A nanobody against an Actinomadura DUF3024 protein

The surface this nanobody covers on its target, a DUF3024 domain-containing protein from Actinomadura, is a set of strands with their adjoining loops and flanking helices. It mixes aromatic side chains with charged ones.

Target sequence: MGQTSLIRYRVRRAVQHRYLEWRALRNRDIVMAHLDALVPPLERRGWRCVKTYEPDVVPVRVPLLRIYGADIAMTLCVLAVPYGLWSYYEAARGRDAWFCPCGDAEWAAETVDEFLRERSSTR

Starting nanobody: EVKLVESGGGLVQPGGSLRLSCAASGFTFRIDTMGWYRQTPGKQRDLVADIKSRGRTRYGDSVKGRFTISRDNTKNTVYLQMNSLKPEDTAVYYCAAWVRGYPDGGYWGQGTQVTVSS

In silico complex, binder last:
């Protein structure tokens, strides 16, 4: 009983994740615009950004923004969320995690800055 | 079970005021951001206002100066004071709660209708 419920949960999540990636790939201009908008306010706060927007030869993947500090790094992507909205996600292998809404690059950069400084201070 | 429950919607004349409330329950993690979005038929949801747990706020351009968001962290409740209402503010208003670090986006209430009409 518990094992069957977990299997159904895992399958549903895998399908949802593939759908979100497909939507991001189908809307590359919007996705890249949100990532591009994040770069100036992040650089102003002292973070170095590297864009990886072109797909590798195989497999095709969503655009990524790699953000670097002295001894810390984070990678963001942009995925569609319900109701016509977009959000930044911390990209990890198969475990993308919601981070903050898109649409206000200063708000997002401030959120990234606070998160990375907190993570760095606890290392 | 996670729930967001909105209240305070209704019919009001132009220039009037309404106060929306949204209580969040069932969260086992700190809610990073609570906010209000609104939607008219056939359109996507638009930001009205967001507030972080530490009190930082942001507003949609069309409501700045007229609407005020506030938050009670001990009750996980967010409020939206809407003043100087215009017919263009007519929409379903949705409460949202955003929890960082999980694959699902945000959590949403059922919506409350706000109608501004003479």
């Amino acid at each position: 009983m518990g094992q069957t419920s977990l299997i159904r949960y895992r399958v549903r999540r895998a399908v949802q994740h593939r759908y979100l990636e497909w939507r991001a790939l189908r809307n590359r201009d919007i996705v890249m615009a949100h990532l591009d908008a994040l770069v100036p306010p992040l650089e102003r706060r002292g973070w170095r950004c590297v864009k990886t927007y072109e797909p590798d030869v195989v497999p095709v993947r969503v655009p990524l923004l790699r953000i670097y500090g002295a001894d810390i790094a984070m990678t963001l992507c942009v995925l569609a969320v319900p109701y016509g909205l977009w959000s930044y996600y911390e990209a990890a292998r198969g475990r993308d995690a919601w981070f903050c809404p898109c649409g206000d690059a200063e708000w997002a950069a401030e959120t990234v800055d606070e998160f990375l400084r907190e993570r760095s201070s606890t290392r | 079970e996670v729930k967001l429950v909105e209240s305070g919607g209704g019919l009001v004349q132009p220039g009037g005021s309404l106060r929306l409330s949204c209580a969040a329950s069932g969260f086992t993690f700190r809610i990073d951001t609570m906010g209000w979005y609104r939607q008219t038929p056939g359109k996507q949801r638009d930001l009205v206002a967001d507030i972080k747990s530490r009190g930082r706020t942001r507003y949609g351009d069309s409501v700045k100066g007229r609407f005020t968001i506030s938050r009670d962290n001990t009750k996980n409740t967010v409020y939206l004071q809407m003043n100087s209402l215009k017919p263009e503010d007519t929409a379903v208003y949705y409460c949202a709660a955003w929890v960082r670090g999980y694959p699902d986006g945000g959590y949403w209430g059922q919506g409350t209708q706000v109608t501004v009409s003479s």

Nothing here has been measured: the structures and all effects on binding are computed predictions. Numbering runs sequentially along each chain, not by an antibody scheme. Each variant is built on and compared with the best design so far, the template, and its substitutions carry forward only if it improves on that design.

1. For the K52Y+R100E+G105M variant, we'd expect much weaker binding than the template's. In the template, binder K52 in CDR2 lies against target W107 and hydrogen-bonds to T111, while binder R100 in CDR3 rests on target W98 and F99 and bonds to the F99 backbone. Binder G105 makes little contact. The variant cannot be placed reliably on the target, so the damage can't be assigned to one substitution.

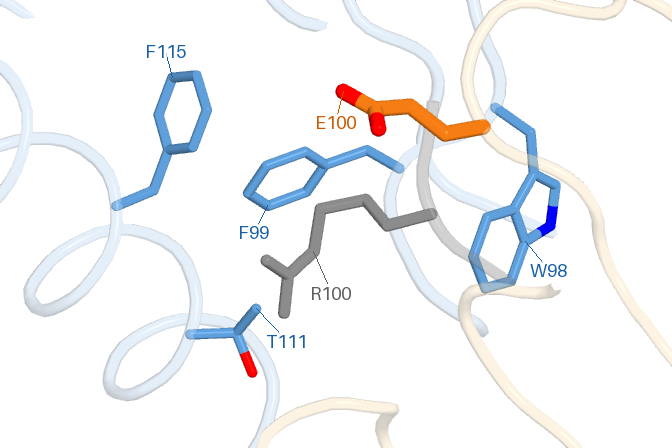
Binder R100E near target W98 and F99, with the old side chain gray, the new one orange and target residues blue. Here and below, any dashes link polar atoms that lie close in one sampled model; some don't hold up in repeat predictions, and the text doesn't count them.

2. K52T+R56I+R100Q versus the template: weaker predicted binding. All three new side chains still touch the target, but binder 52 loses its hydrogen bond to target T111, 56 its salt bridge to target E110, and 100 its bond to the target F99 backbone. The backbone bond from binder R45 to target Y83 also goes. Packing alone apparently does not replace these polar contacts.

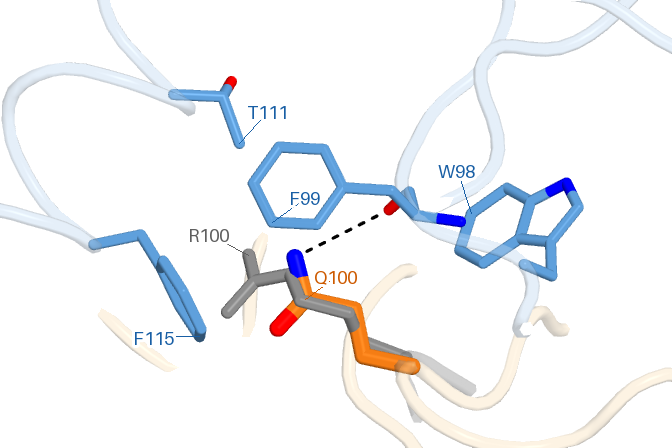
Binder R100Q beside target W98, F99, T111 and F115.

3. D50E+R58K+G101E, compared with the template, is predicted to reduce affinity sharply. Binder E50 packs against target P101, and binder K58 gains a salt bridge to target D104. Despite these and other gains, binder 101 loses its backbone pairing with target W98, and binder R45, K52 and R100 lose hydrogen bonds too. Glycine may allow a CDR3 conformation that glutamate cannot easily adopt.

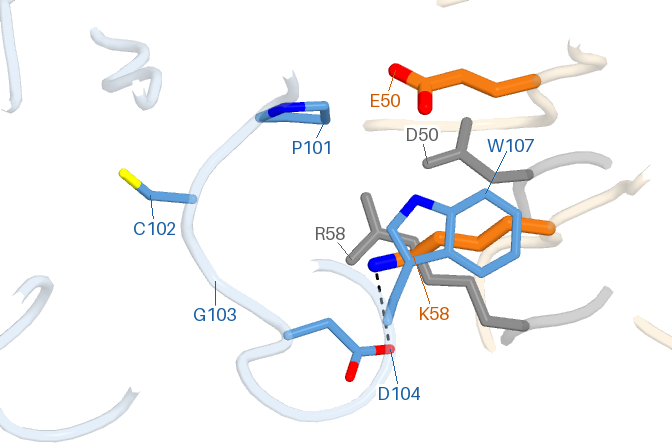
Binder R58K and D50E with target P101, D104 and W107.

4. Swapping in T33I+P103I is expected to make a stronger binder, and this becomes the template. Binder T33 in CDR1 has no steady contact, whereas I33 reaches target P101 and W107. In CDR3, I103 replaces a glancing proline, lies against target R13, H17, L20 and Y89, and bonds to Y89 through its backbone. Both substitutions plausibly fill underused space, though their shares can't be separated.

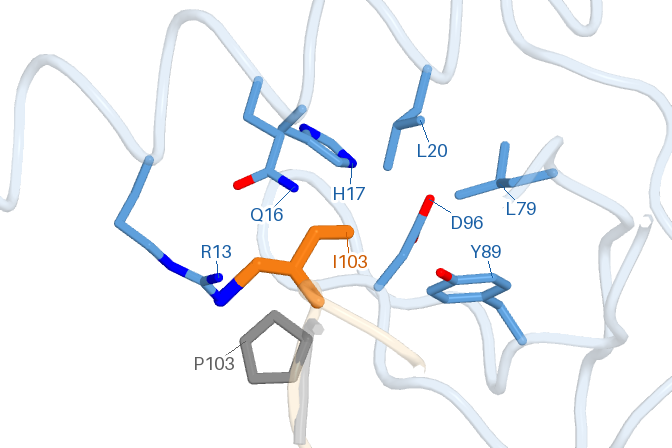
Binder P103I among target R13, H17, L20 and Y89.

5. On a quick look, T57A+D104N seems to help predicted binding, and both carry forward. The local contacts don't explain it: binder 57 only grazes target W107 either way, and binder 104 gives up a hydrogen bond to target Q16. The benefit may be indirect, since binder R45 regains its backbone bond with target Y83 and binder R58 gains a bond to the target C102 backbone.

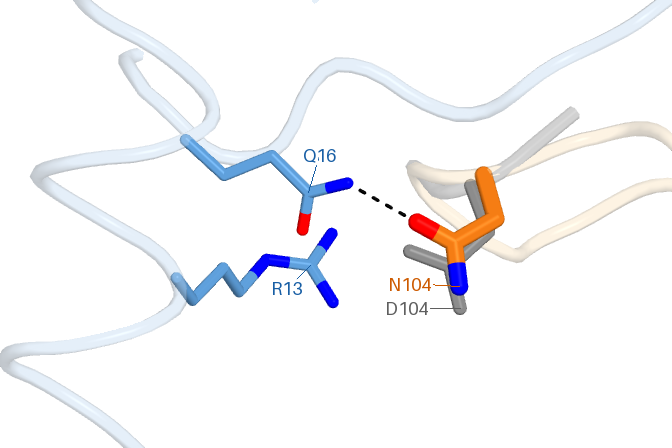
Binder D104N near target R13 and Q16.

6. For R100N+I103P, we'd expect binding far weaker than the template's. Binder N100 bonds to the target W98 backbone but loses arginine's packing and its bond to target F99. Binder P103 gives up close contact with target H17, L20 and D96, along with the bond to Y89. CDR3 thus loosens in two places, either of which could be costly.

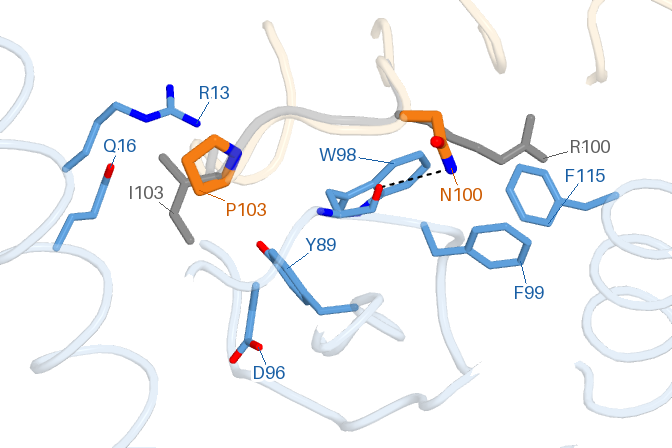
Binder I103P and R100N with target Y89, D96, W98 and F99.

7. K52N+R56T against the template: weaker, by prediction. In the template, binder K52 forms salt bridges with target E110 and E114, and binder R56 also pairs with E110. N52 holds no steady contact and T56 only brushes target W107. These short, neutral side chains probably lack the reach and charge that suit this acidic helix.

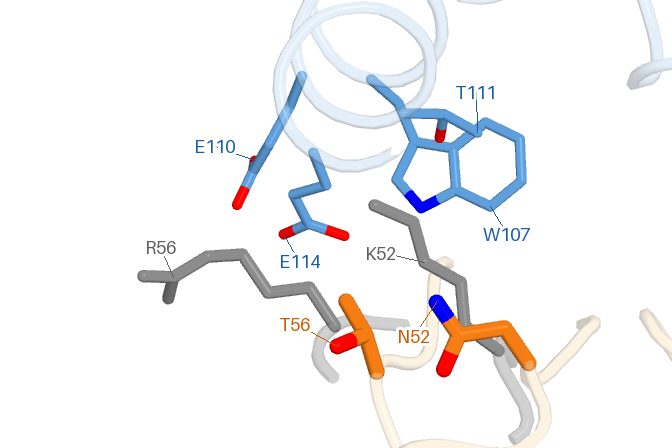
Binder K52N and R56T facing target W107, E110, T111 and E114.

8. R56S+R58Y is predicted to preserve the template's affinity, and is not carried forward. Binder S56 trades the salt bridge to target E110 for a hydrogen bond, and its backbone bonds to target W107. Binder Y58 keeps the bond to target C102 and lies across G103, D104 and W107. With binder K52 present, a positive charge at 56 appears dispensable.

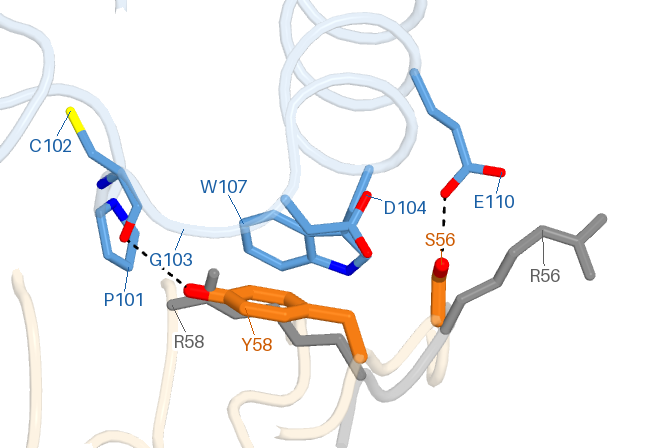
Binder R58Y and R56S with target C102, D104, W107 and E110.

9. Swapping in R58V+V99Y should leave an equally good binder in the model, so the template stands. Binder V58 loses the bond to target C102 but sits against D104 and W107, suggesting that bond is not essential. Binder 99 scarcely meets target W98 as either valine or tyrosine.

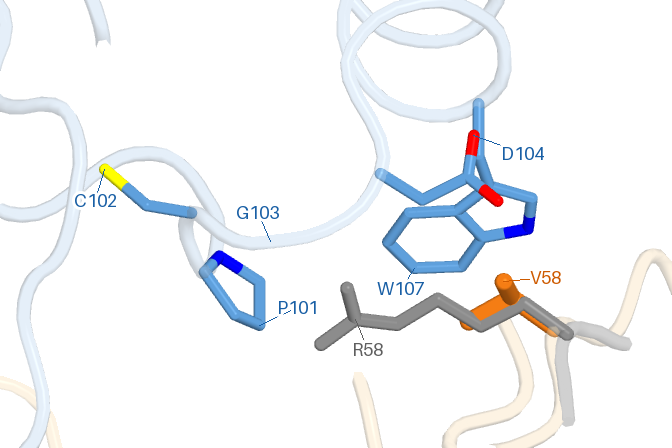
Binder R58V beside target P101, D104 and W107.

10. At a glance, R58E+R100L+Y102P seems to hurt predicted binding. Binder L100 retains packing but cannot make arginine's bond to the target F99 backbone. Binder P102 loses the backbone pairing with target W98, as might follow from proline's missing amide hydrogen. Binder E58 bonds to the target D104 backbone, although it also brings like charges together.

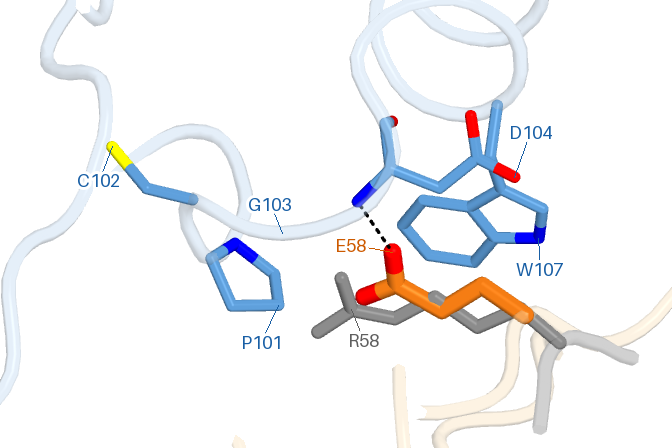
Binder R58E near target C102, D104 and W107.

11. For the R54S+R58Y+Y102L variant, we'd expect stronger binding, and it becomes the template. Binder Y58 spreads over target G103, D104 and W107, and binder L102 keeps the backbone pairing with target W98. Binder 54 has no steady contact before or after. The tyrosine packing may help, but R58Y also appears in the neutral variant 8, so the contacts don't settle the source of the gain.

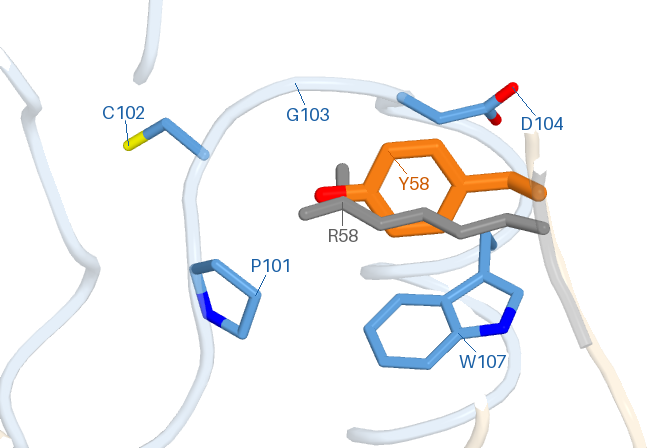
Binder R58Y alongside target G103, D104 and W107.

12. R56Y+A57G+R100Y versus the template: much weaker computed binding. Both tyrosines pack, but the salt bridge to target E110 and the bond to the target F99 backbone disappear. Binder I33 also loses contact with target W98, C100 and P101, hinting at a wider shift in fit. Binder 57 remains marginal to the interface.

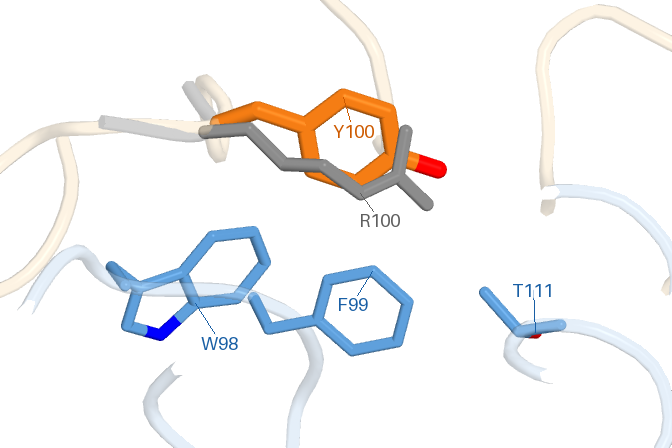
Binder R100Y with target W98, F99 and T111.

13. K52F+R56L, compared with the template, is predicted to reduce affinity greatly, and no reliable bound arrangement emerges. The substitutions remove the binder's charged partners for target E110 and E114 and its hydrogen-bond donor to target T111. Hydrophobic side chains presumably leave that polar face unsatisfied.

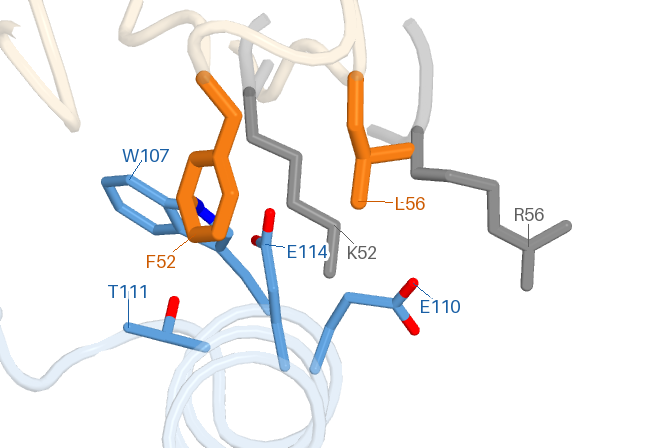
Binder K52F and R56L with target W107, E110, T111 and E114.

14. Swapping in Y58R+I103D is expected to leave a weaker binder. Binder R58 touches target P101 and W107 but no longer covers G103 and D104. Binder D103 gains a salt bridge with target R13 while losing its backbone bond to target Y89, and binder I33 loses some packing. The new ion pair may not repay these losses and the cost of stripping water from aspartate.

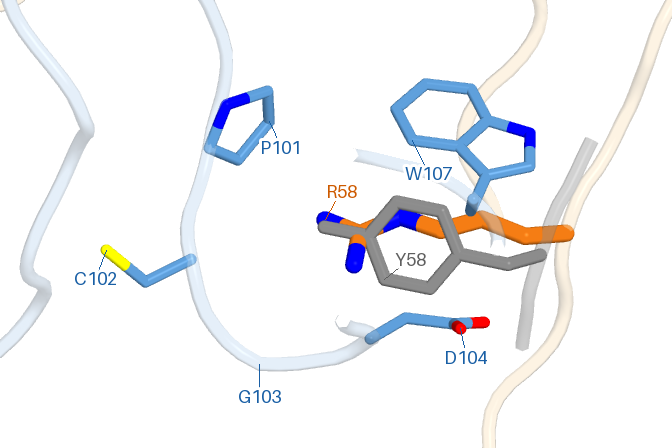
Binder Y58R among target P101, G103, D104 and W107.

15. A quick reading of V99F+N104W: it seems neutral for predicted binding, and the template stays. Binder F99 only skims target W98, as valine does. Binder W104 makes new contacts with target Y19, L20 and P82, yet this added packing brings no evident benefit.

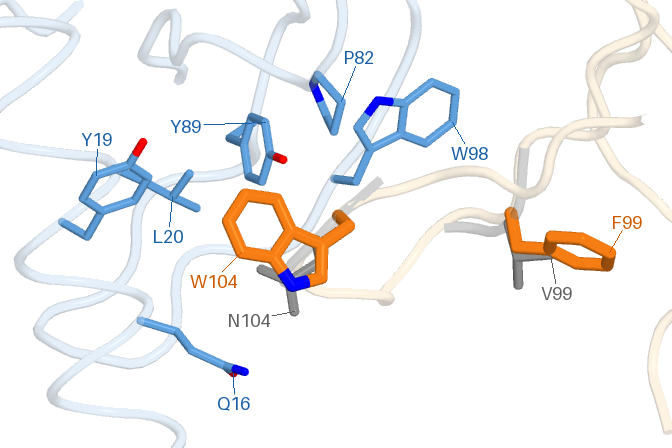
Binder N104W and V99F with target Y19, L20, P82 and W98.

16. For R56S+W98F+I103P, we'd expect binding on par with the template's, so none is kept. Binder S56 again hydrogen-bonds to target E110, and binder F98 holds target W98 while losing V81. Binder P103 retains the backbone bond to target Y89 this time. Proline is therefore tolerable here, which points toward R100N in variant 6, although the backgrounds differ.

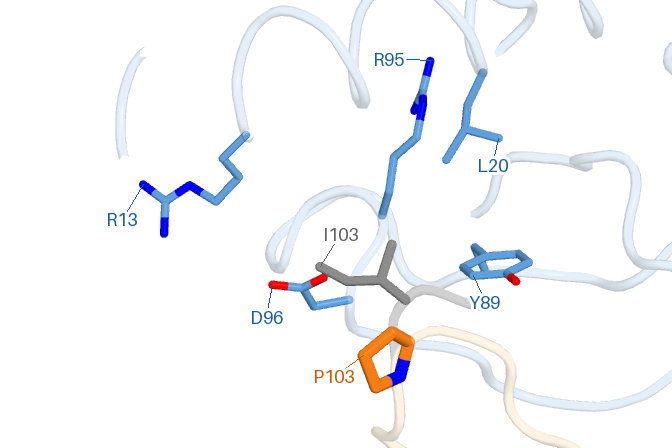
Binder I103P near target R13, L20, Y89 and D96.

The best design overall is variant 11, which carries T33I+R54S+T57A+R58Y+Y102L+P103I+D104N and is predicted to bind far better than the starting nanobody.

Final sequence: EVKLVESGGGLVQPGGSLRLSCAASGFTFRIDIMGWYRQTPGKQRDLVADIKSSGRAYYGDSVKGRFTISRDNTKNTVYLQMNSLKPEDTAVYYCAAWVRGLINGGYWGQGTQVTVSS

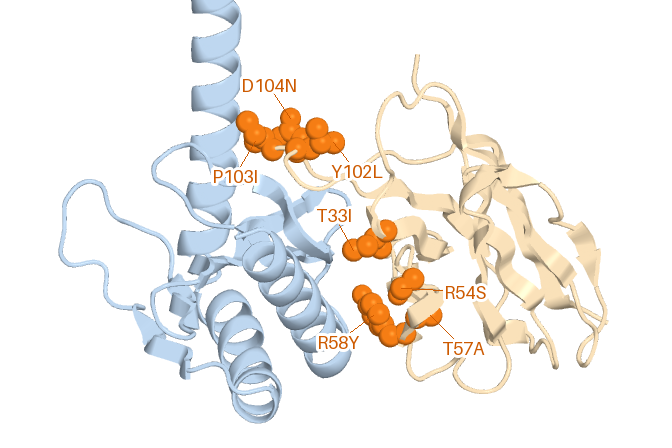
The final complex, with the target pale blue, the binder pale orange and the side chains that differ from the start as orange spheres.

The predictions favor a binder that meets the target's acidic helix with polar partners: lysine at 52 for target E110, T111 and E114, and arginine or serine at 56 for target E110. Along the target strand bearing W98 and F99, they favor arginine at binder 100, glycine at 101, and a residue at 102 that keeps the backbone pairing, such as leucine or tyrosine. Every variant replacing binder K52 or R100 fares worse, though always alongside other substitutions.

Around these anchors, the favored design packs isoleucine at 33 and tyrosine at 58 against the target's P101 to W107 stretch, and isoleucine at 103 near target R13 and Y89, with some latitude at 58 and 103. Binder framework residues Y37, Q44, R45 and W108 cover target Y83 to L85, but go untested. Extra bulk at binder 99 and 104 shows no predicted gain. The predictions argue against hydrophobic replacements at binder 52 and 56, acidic residues at 100, 101 or 103, and proline at 102, with the caution that each is seen only in combination.